Antibody mutations against a Rap1a immunity protein domain

The target is the Rap1a immunity protein domain-containing protein of Rhizobium mongolense.

Target sequence: MQISLLIATMFVATVSSKLPEGFSMGGTLYVDCLSSREFVRGYVTGWLEKWGRDEYLARRNLETPPFRAERMVDGAYFGQSVGMNFCLPANVSAKEIADDLCRFLKANPAAHDAAGDDLMMVWMKGRFECNGR

Starting antibody Fv, numbered sequentially along each chain: VH: DVQLQESGPSLVKPSQTLSLTCSVTGDSITSRSWSWIRKFPGNRLEYMGYVSFTGTTDYNPSLKSRISITRDTSKNQYYLDLNSVTTEDTATYYCANNDYNYWGQGTLVTVSA VL: DIVLTQSPATLSVTPGNSVSLSCRASQSVSKELHWYQQKSHESPRLLIKYASTLESGIPSRFSGSGSGTDFTLSINSVETEDFGMYFCQQDSIDNSTFGGGTKLEIK

Computed backbone of the complex, before any changes:
């Protein structure tokens, strides 16, 4: 299964409307990769900090009684929605992540039409999905 | 604390493949992106390419048809293969991290008949 | 490719004096410009990153300035260990290129 093909198909299917002025799209992030790379590093770092909090809360929710099947299914769905199933290497810096995102945007023009937050989720899932355990 | 060391042949014949190894200690190879750079006689430096922390590669367009950079995470090493070398490929070859603040000592490779 | 032109090619200086080295890019590289020192038989040593940020462990007599196309490395009160080659590098997403270098030598 080609990550690039799945990402391109998903972005074409999910991009439907403009963001309010000032928010990032994949295309504006790619321009920033070329001309204002420190902005991309800040954007990625901010997203990762928010993701870390959301992942922690989602995991704690699944660890808290009661363990009824319906609640656990709902909790697992929420966890996946906020990226609980991402796994980063222990020493990955924002610079390394931003450089990889920038190369992804160069290689995948279809991603330029996605909202930045959707782009981050799909890209992170394709690159950093946990291998279980 | 991060240390890099190049190894490989010092003499390669024209038309052969130049193969070099970079051994990394003090950090996991999967925690950073890693580059190859060479210095020609006359002090000209050339970026050759890199392998990312996820294993993706990117190459200098001038070398794209004959360069390959790979890694072996179990040995904590990454590699340079440069195909179809000529005497113009005579240079000192360096490995470095993609922040360029850790460099190997460099290895001189001479291409001659 | 983005061409980096370093000048002068050779700079002779008496220790204790200050110097400035120039790097000019053929198109804007924003602040993605880095400076290296290389002494004989040594590997390049990163001095300045992102045009003006001093790398950890580098003496404060080194400084960098500029953005876009015109960049300067300054060395205040040159010391004998500072003689050698100096290179600039741009690190754009498409490719990375180095300048031809400036040789700093004793006068």
């Amino acid at each position: 299964m080609q990550i690039s093909l799945l990402i391109a198909t998903m972005f074409v299917a999910t991009v439907s409307s403009k963001l309010p002025e000032g928010f990032s799209m994949g295309g504006t992030l790619y321009v920033d990769c070329l001309s204002s790379r420190e902005f991309v590093r800040g954007y990625v770092t901010g997203w990762l900090e928010k993701w870390g909090r959301d992942e922690y809360l989602a995991r704690r929710n699944l660890e808290t009684p009661p363990f009824r099947a319906e609640r656990m299914v709902d909790g697992a769905y929420f966890g996946q929605s906020v990226g609980m199933n991402f796994c980063l290497p222990a020493n990955v810096s924002a610079k390394e992540i931003a450089d990889d995102l920038c190369r992804f945007l160069k290689a995948n023009p279809a991603a330029h039409d996605a909202a930045g937050d959707d782009l981050m989720m799909v890209w992170m899932k394709g690159r950093f999905e946990c291998n279980g355990r | 604390d991060v240390q890099l060391q190049e190894s490989g042949p010092s003499l390669v014949k024209p038309s052969q493949t130049l193969s070099l190894t970079c051994s990394v200690t003090g950090d996991s190879i999967t925690s950073r992106s890693w580059s190859w750079i060479r210095k020609f006689p006359g002090n000209r430096l050339e970026y050759m390419g890199y392998v990312s922390f996820t294993g993706t590669t990117d190459y200098n367009p001038s070398l794209k048809s004959r360069i390959s950079i790979t890694r072996d995470t179990s040995k904590n090493q990454y590699y340079l293969d440069l195909n179809s070398v000529t005497t113009e490929d005579t240079a000192t070859y360096y490995c470095a991290n993609n922040d360029y603040n850790y460099w190997g000592q460099g290895t001189l490779v001479t291409v001659s008949a | 490719d983005i061409v980096l032109t370093q000048s002068p090619a050779t700079l002779s200086v008496t220790p204790g004096n200050s110097v400035s080295l120039s790097c000019r890019a053929s198109q804007s590289v924003s602040k993605e410009l880095h400076w290296y020192q290389q002494k004989s038989h040594e590997s390049p040593r990163l001095l300045i990153k992102y045009a003006s940020t001093l790398e950890s462990g580098i003496p404060s007599r080194f400084s960098g300035s500029g953005s876009g196309t015109d960049f300067t490395l300054s060395i205040n009160s040159v010391e004998t260990e500072d003689f050698g080659m100096y290179f600039c590098q741009q690190d754009s997403i498409d490719n990375s290129t180095f300048g031809g270098g400036t040789k700093l030598e004793i006068k």

All structures and binding effects here come from computation rather than measurement.

Trial 1. Problem: What does VH Tyr50→Phe in CDR-H2 do to the starting design? Solution: Predicted binding is essentially unchanged, so the starting design remains the parent sequence, the best so far. The ring still rests against target Arg103, but the hydrogen bond disappears with the hydroxyl, suggesting that this bond adds little.

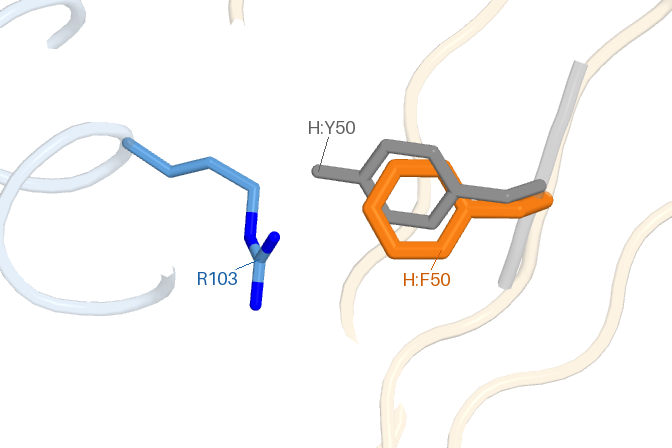
VH Tyr50→Phe beside target Arg103, with the old side chain gray, the new one orange and the target blue. These views use one predicted model apiece and draw its polar contacts as dashes; the text follows the consensus of the predictions, so the two can differ.

Trial 2. Problem: How does VH Thr30→Arg in CDR-H1 fare? Solution: It scores below the parent sequence and is dropped. Threonine only grazes target Pro89, and the arginine variant cannot be placed reliably, so the contacts leave the decline unexplained.

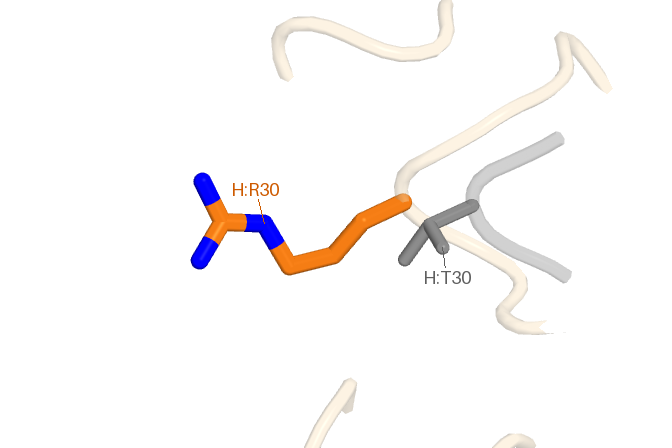
VH Thr30→Arg, with no target residue near enough to draw.

Trial 3. Problem: What follows from VH Phe53→Asn in CDR-H2? Solution: Predicted binding is far weaker, and phenylalanine stays. Its ring lies against target Pro89, Val92, Glu96, Ile97, Asp100 and Phe128. The variant has no dependable pose, but a small, neutral amide plausibly gives up that packing without supplying anything in exchange.

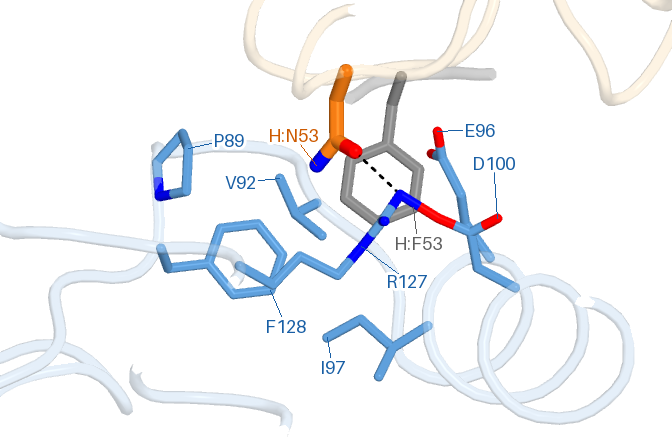
VH Phe53→Asn among target Pro89, Val92, Glu96, Ile97, Asp100, Arg127 and Phe128.

Trial 4. Problem: What happens when VL Ser92→Tyr and VL Asp94→Tyr enter CDR-L3 together? Solution: The modelled interface deteriorates sharply, and neither is kept. In the parent sequence, VL Ser92 skims target Arg37 and VL Asp94 forms a salt bridge with target Lys106. The variant's placement is uncertain; lost charge pairing, added bulk or both could be responsible.

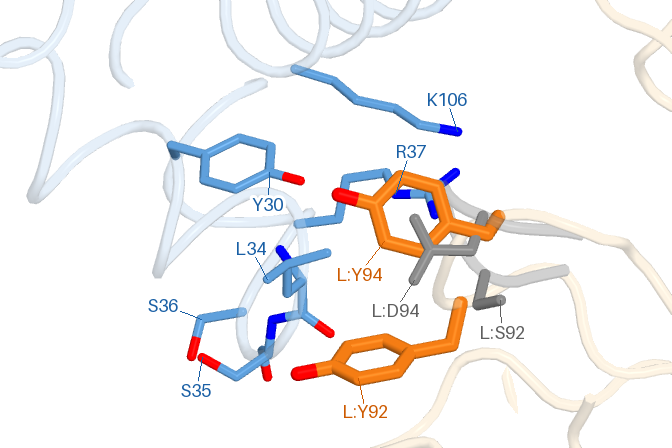
VL Ser92→Tyr and Asp94→Tyr overlaid on the parent's pose, near target Leu34, Arg37 and Lys106.

Trial 5. Problem: How do VH Arg32→Trp in CDR-H1 and VH Asn98→Gln in CDR-H3 perform together? Solution: The pair scores far below the parent sequence and is discarded. VH Arg32 originally just reaches target Glu96, while VH Asn98 brushes target Lys95 and Asp99. Both replacements are bulky for their predecessors' places only by conjecture, since no trustworthy pose emerges, and neither can be blamed alone.

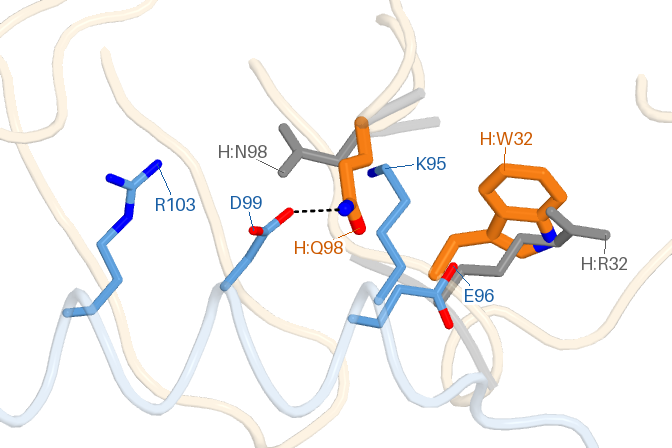
VH Arg32→Trp and Asn98→Gln with target Lys95, Glu96, Asp99 and Arg103.

Trial 6. Problem: What is the effect of VH Thr30→Tyr in CDR-H1? Solution: Predicted binding is much weaker, so threonine remains. Its faint contact with target Pro89 gives way to an unresolved pose. Since arginine also does poorly here, the position may tolerate large side chains badly.

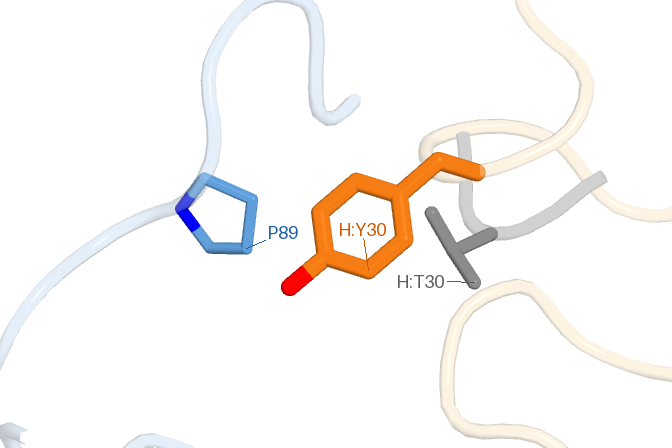
VH Thr30→Tyr near target Pro89.

Trial 7. Problem: What comes of combining VH Ser52→Asn in CDR-H2 with VL Tyr50→Phe in CDR-L2? Solution: The modelled interface improves, and both mutations join the parent sequence. Where serine has no lasting contact, the longer VH Asn52 hydrogen-bonds to target Asp100. VL Phe50 keeps the ring's contact with target Arg41 and adds target Lys95, both of which offer long carbon chains to lie against. Elsewhere, VH Arg32 meets target Asn91 and VH Asp99 hydrogen-bonds to target Ser93. The two mutations' shares cannot be separated.

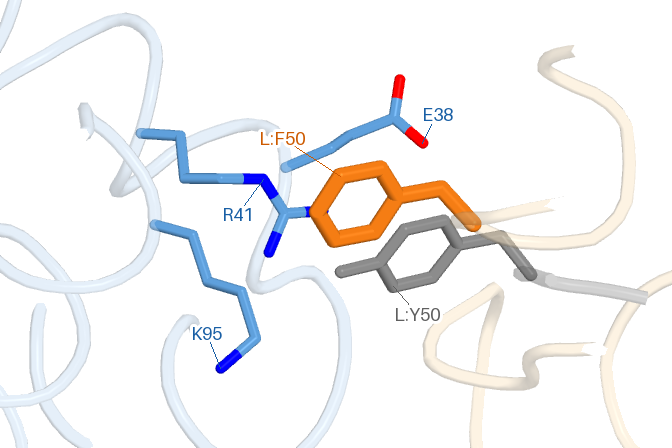
VL Tyr50→Phe with target Glu38, Arg41 and Lys95.

Trial 8. Problem: How does the design respond to VH Phe53→Met with VH Thr54→Asn in CDR-H2? Solution: It scores far below the parent sequence, which stands. Methionine retains the ring's contacts with target Val92 and Phe128 but loses Glu96 and Asp100, while either residue at VH 54 hardly reaches target Arg127. Packing also lapses between VH Arg32 and target Asn91, and between VH Asp58 and target Arg103. Reduced packing may explain the fall, though neither mutation is tested alone.

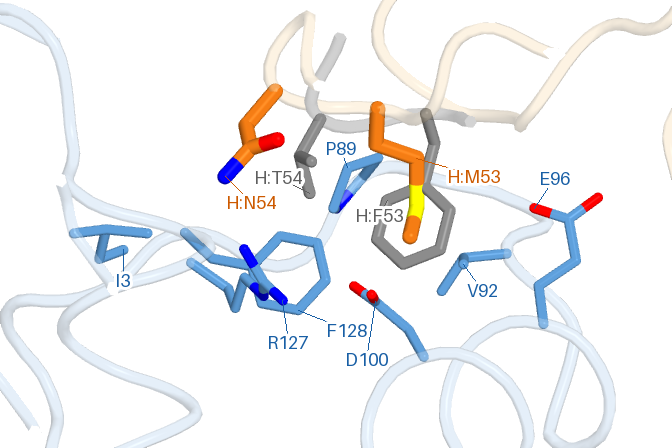
VH Phe53→Met and Thr54→Asn near target Val92, Glu96, Asp100, Arg127 and Phe128.

Trial 9. Problem: Where does VL Ile93→Leu in CDR-L3 leave the design? Solution: It scores about level with the parent sequence, so isoleucine stays. Leucine keeps the contact with target Cys102 and adds target Arg37, while VH Asp58 stops packing against target Arg103. These similar hydrophobic side chains appear interchangeable here.

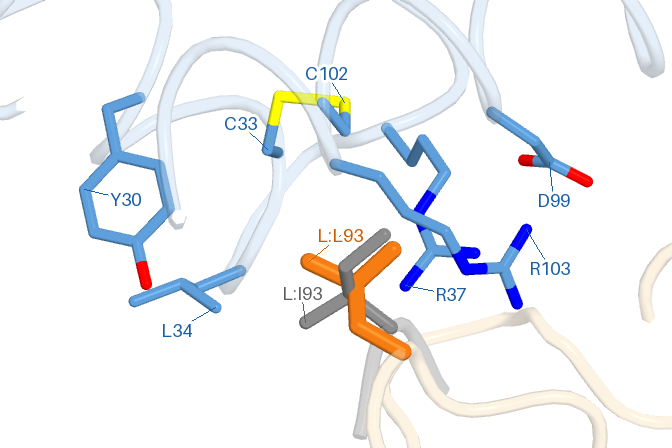
VL Ile93→Leu with target Leu34, Arg37, Cys102 and Arg103.

Trial 10. Problem: What does VH Ser31→Arg in CDR-H1 do? Solution: The modelled interface deteriorates greatly, and serine is retained. It sits lightly against the target loop at Pro89, Asn91 and Val92. Arginine may be too large for that spot, although no reliable pose is available to confirm this.

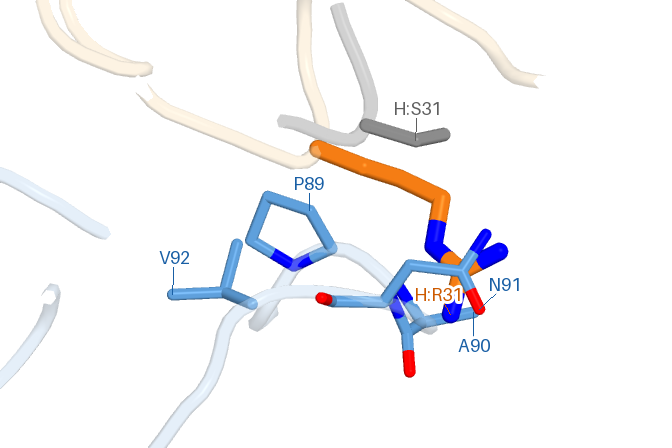
VH Ser31→Arg overlaid on the parent's pose, beside target Pro89, Ala90, Asn91 and Val92.

Trial 11. Problem: What results from VH Thr30→Val plus VH Ser33→Arg in CDR-H1? Solution: Much weaker predicted binding rules the pair out. In the parent sequence, VH Thr30 grazes target Pro89 and VH Ser33 has a backbone hydrogen bond with target Glu96. The variant cannot be positioned with confidence. Arginine might disturb that close approach despite its complementary charge, but valine could also contribute.

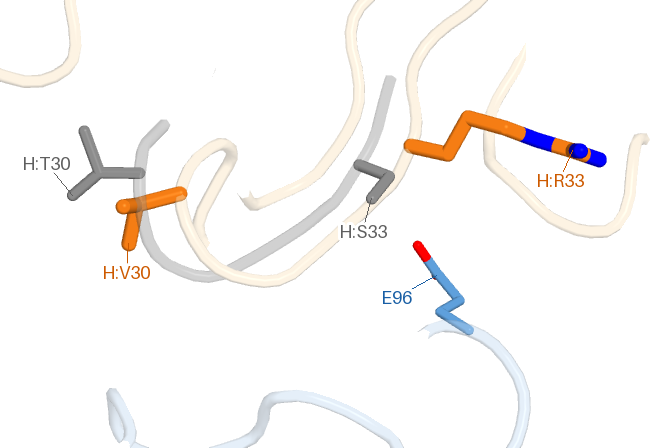
VH Thr30→Val and Ser33→Arg with target Glu96.

Trial 12. Problem: How does VH Phe53→Asp in CDR-H2 compare with the parent sequence? Solution: Predicted binding is stronger, and the mutation is carried forward. The ring's packing against target Val92, Glu96, Asp100 and Phe128 is exchanged for contact with target Pro89 and a salt bridge to target Arg127. VH Ser31 gains a backbone-to-backbone hydrogen bond with target Asn91, although VH Asn52 loses its bond to target Asp100 and VH Asp58 loses its salt bridge and packing with target Arg103. Similarly sized asparagine does badly in an earlier parent sequence, so the charge probably makes up for the missing ring.

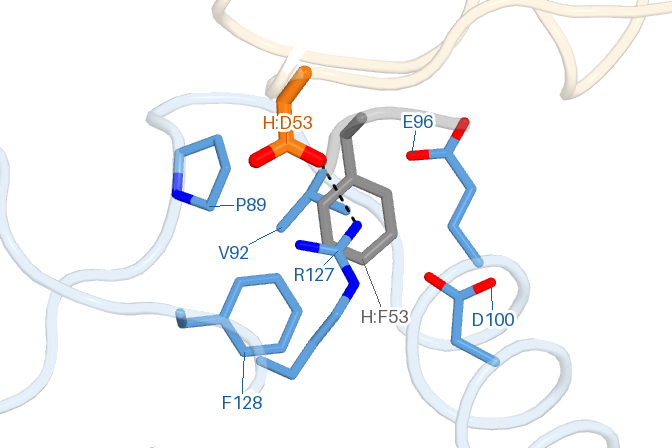
VH Phe53→Asp among target Pro89, Val92, Glu96, Asp100, Arg127 and Phe128.

Trial 13. Problem: What follows from VH Asn98→Tyr in CDR-H3? Solution: This variant scores above the parent sequence and replaces it. Asparagine scarcely meets target Lys95 and Glu96, whereas tyrosine lies against target Lys95, Glu96 and Asp99 and hydrogen-bonds to target Asp99 and Arg103. A ring with a polar tip seems well suited to spanning the gap to this charged helix. Meanwhile, target Glu96 exchanges one like-charged neighbour, VH Asp99, for another, VH Asp53.

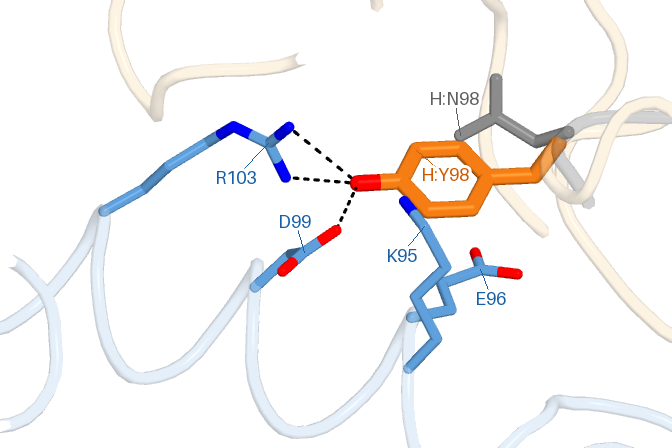
VH Asn98→Tyr with target Lys95, Glu96, Asp99 and Arg103.

Trial 14. Problem: How do VH Ser31→Asp in CDR-H1 and VH Tyr98→His in CDR-H3 fare together? Solution: The modelled interface deteriorates severely, and neither is adopted. VH Asp31 preserves serine's backbone bonds with target Asn91 and Val92, but the shorter VH His98 holds no stable target contact. Other losses include the backbone hydrogen bonds of VH Ser33 with target Glu96 and VL Asp91 with target Arg37. New contacts, such as VL Lys31 against target Glu38, do not compensate. Losing tyrosine is the likelier cause, though it is not isolated.

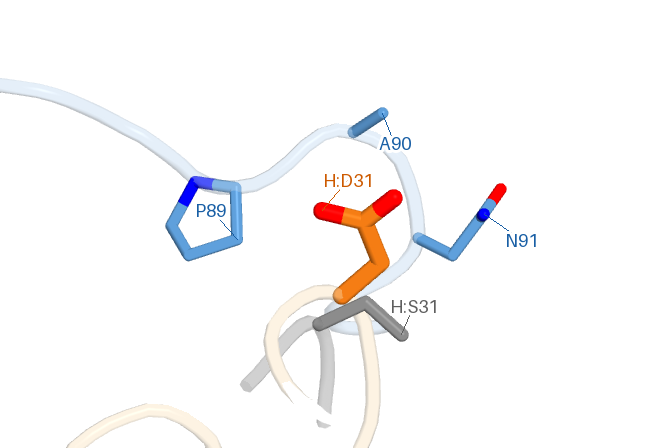
VH Ser31→Asp beside target Pro89, Ala90 and Asn91.

The best design comes from trial 13 and carries VH Ser52→Asn, VH Phe53→Asp, VH Asn98→Tyr and VL Tyr50→Phe. It scores far above the start, and its interface is modelled with confidence.

Final sequence: VH: DVQLQESGPSLVKPSQTLSLTCSVTGDSITSRSWSWIRKFPGNRLEYMGYVNDTGTTDYNPSLKSRISITRDTSKNQYYLDLNSVTTEDTATYYCANYDYNYWGQGTLVTVSA VL: DIVLTQSPATLSVTPGNSVSLSCRASQSVSKELHWYQQKSHESPRLLIKFASTLESGIPSRFSGSGSGTDFTLSINSVETEDFGMYFCQQDSIDNSTFGGGTKLEIK

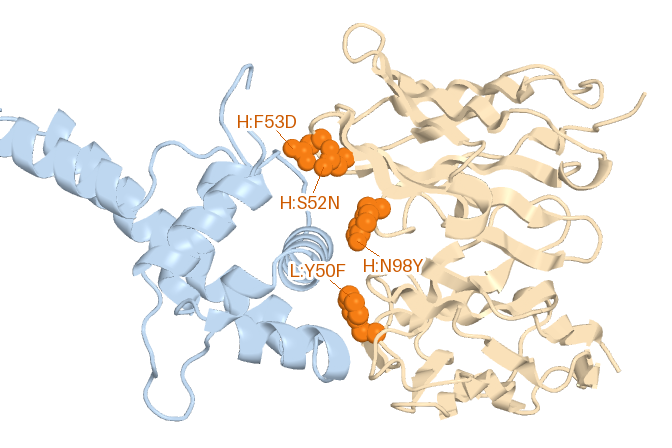
The final complex, with the target pale blue, the binder pale orange and side chains that differ from the start as orange spheres.

The predictions favor tyrosine at VH 98, packing and hydrogen-bonding along the target helix from Lys95 to Arg103, and aspartate at VH 53, which pairs with target Arg127 and Arg133 in the final model. VH Asn52 and VL Phe50 are supported only as a pair. Either tested aromatic ring serves at VH 50 against target Arg103, as does isoleucine or leucine at VL 93 against target Cys102.

The favored design also keeps small residues at VH 31 and 33, hydrogen-bonded to the target's Asn91–Val92 backbone and Glu96 respectively. Acidic VL Glu32, Asp91 and Asp94 meet target Arg41, Lys95 and Lys106 in turn, though none is tested alone. The predictions argue against large residues at VH 30 and 31 and asparagine at VH 53. On the less certain evidence of paired mutations, they also disfavor arginine at VH 33, methionine at VH 53, glutamine or histidine at VH 98, and tyrosines at VL 92 and 94.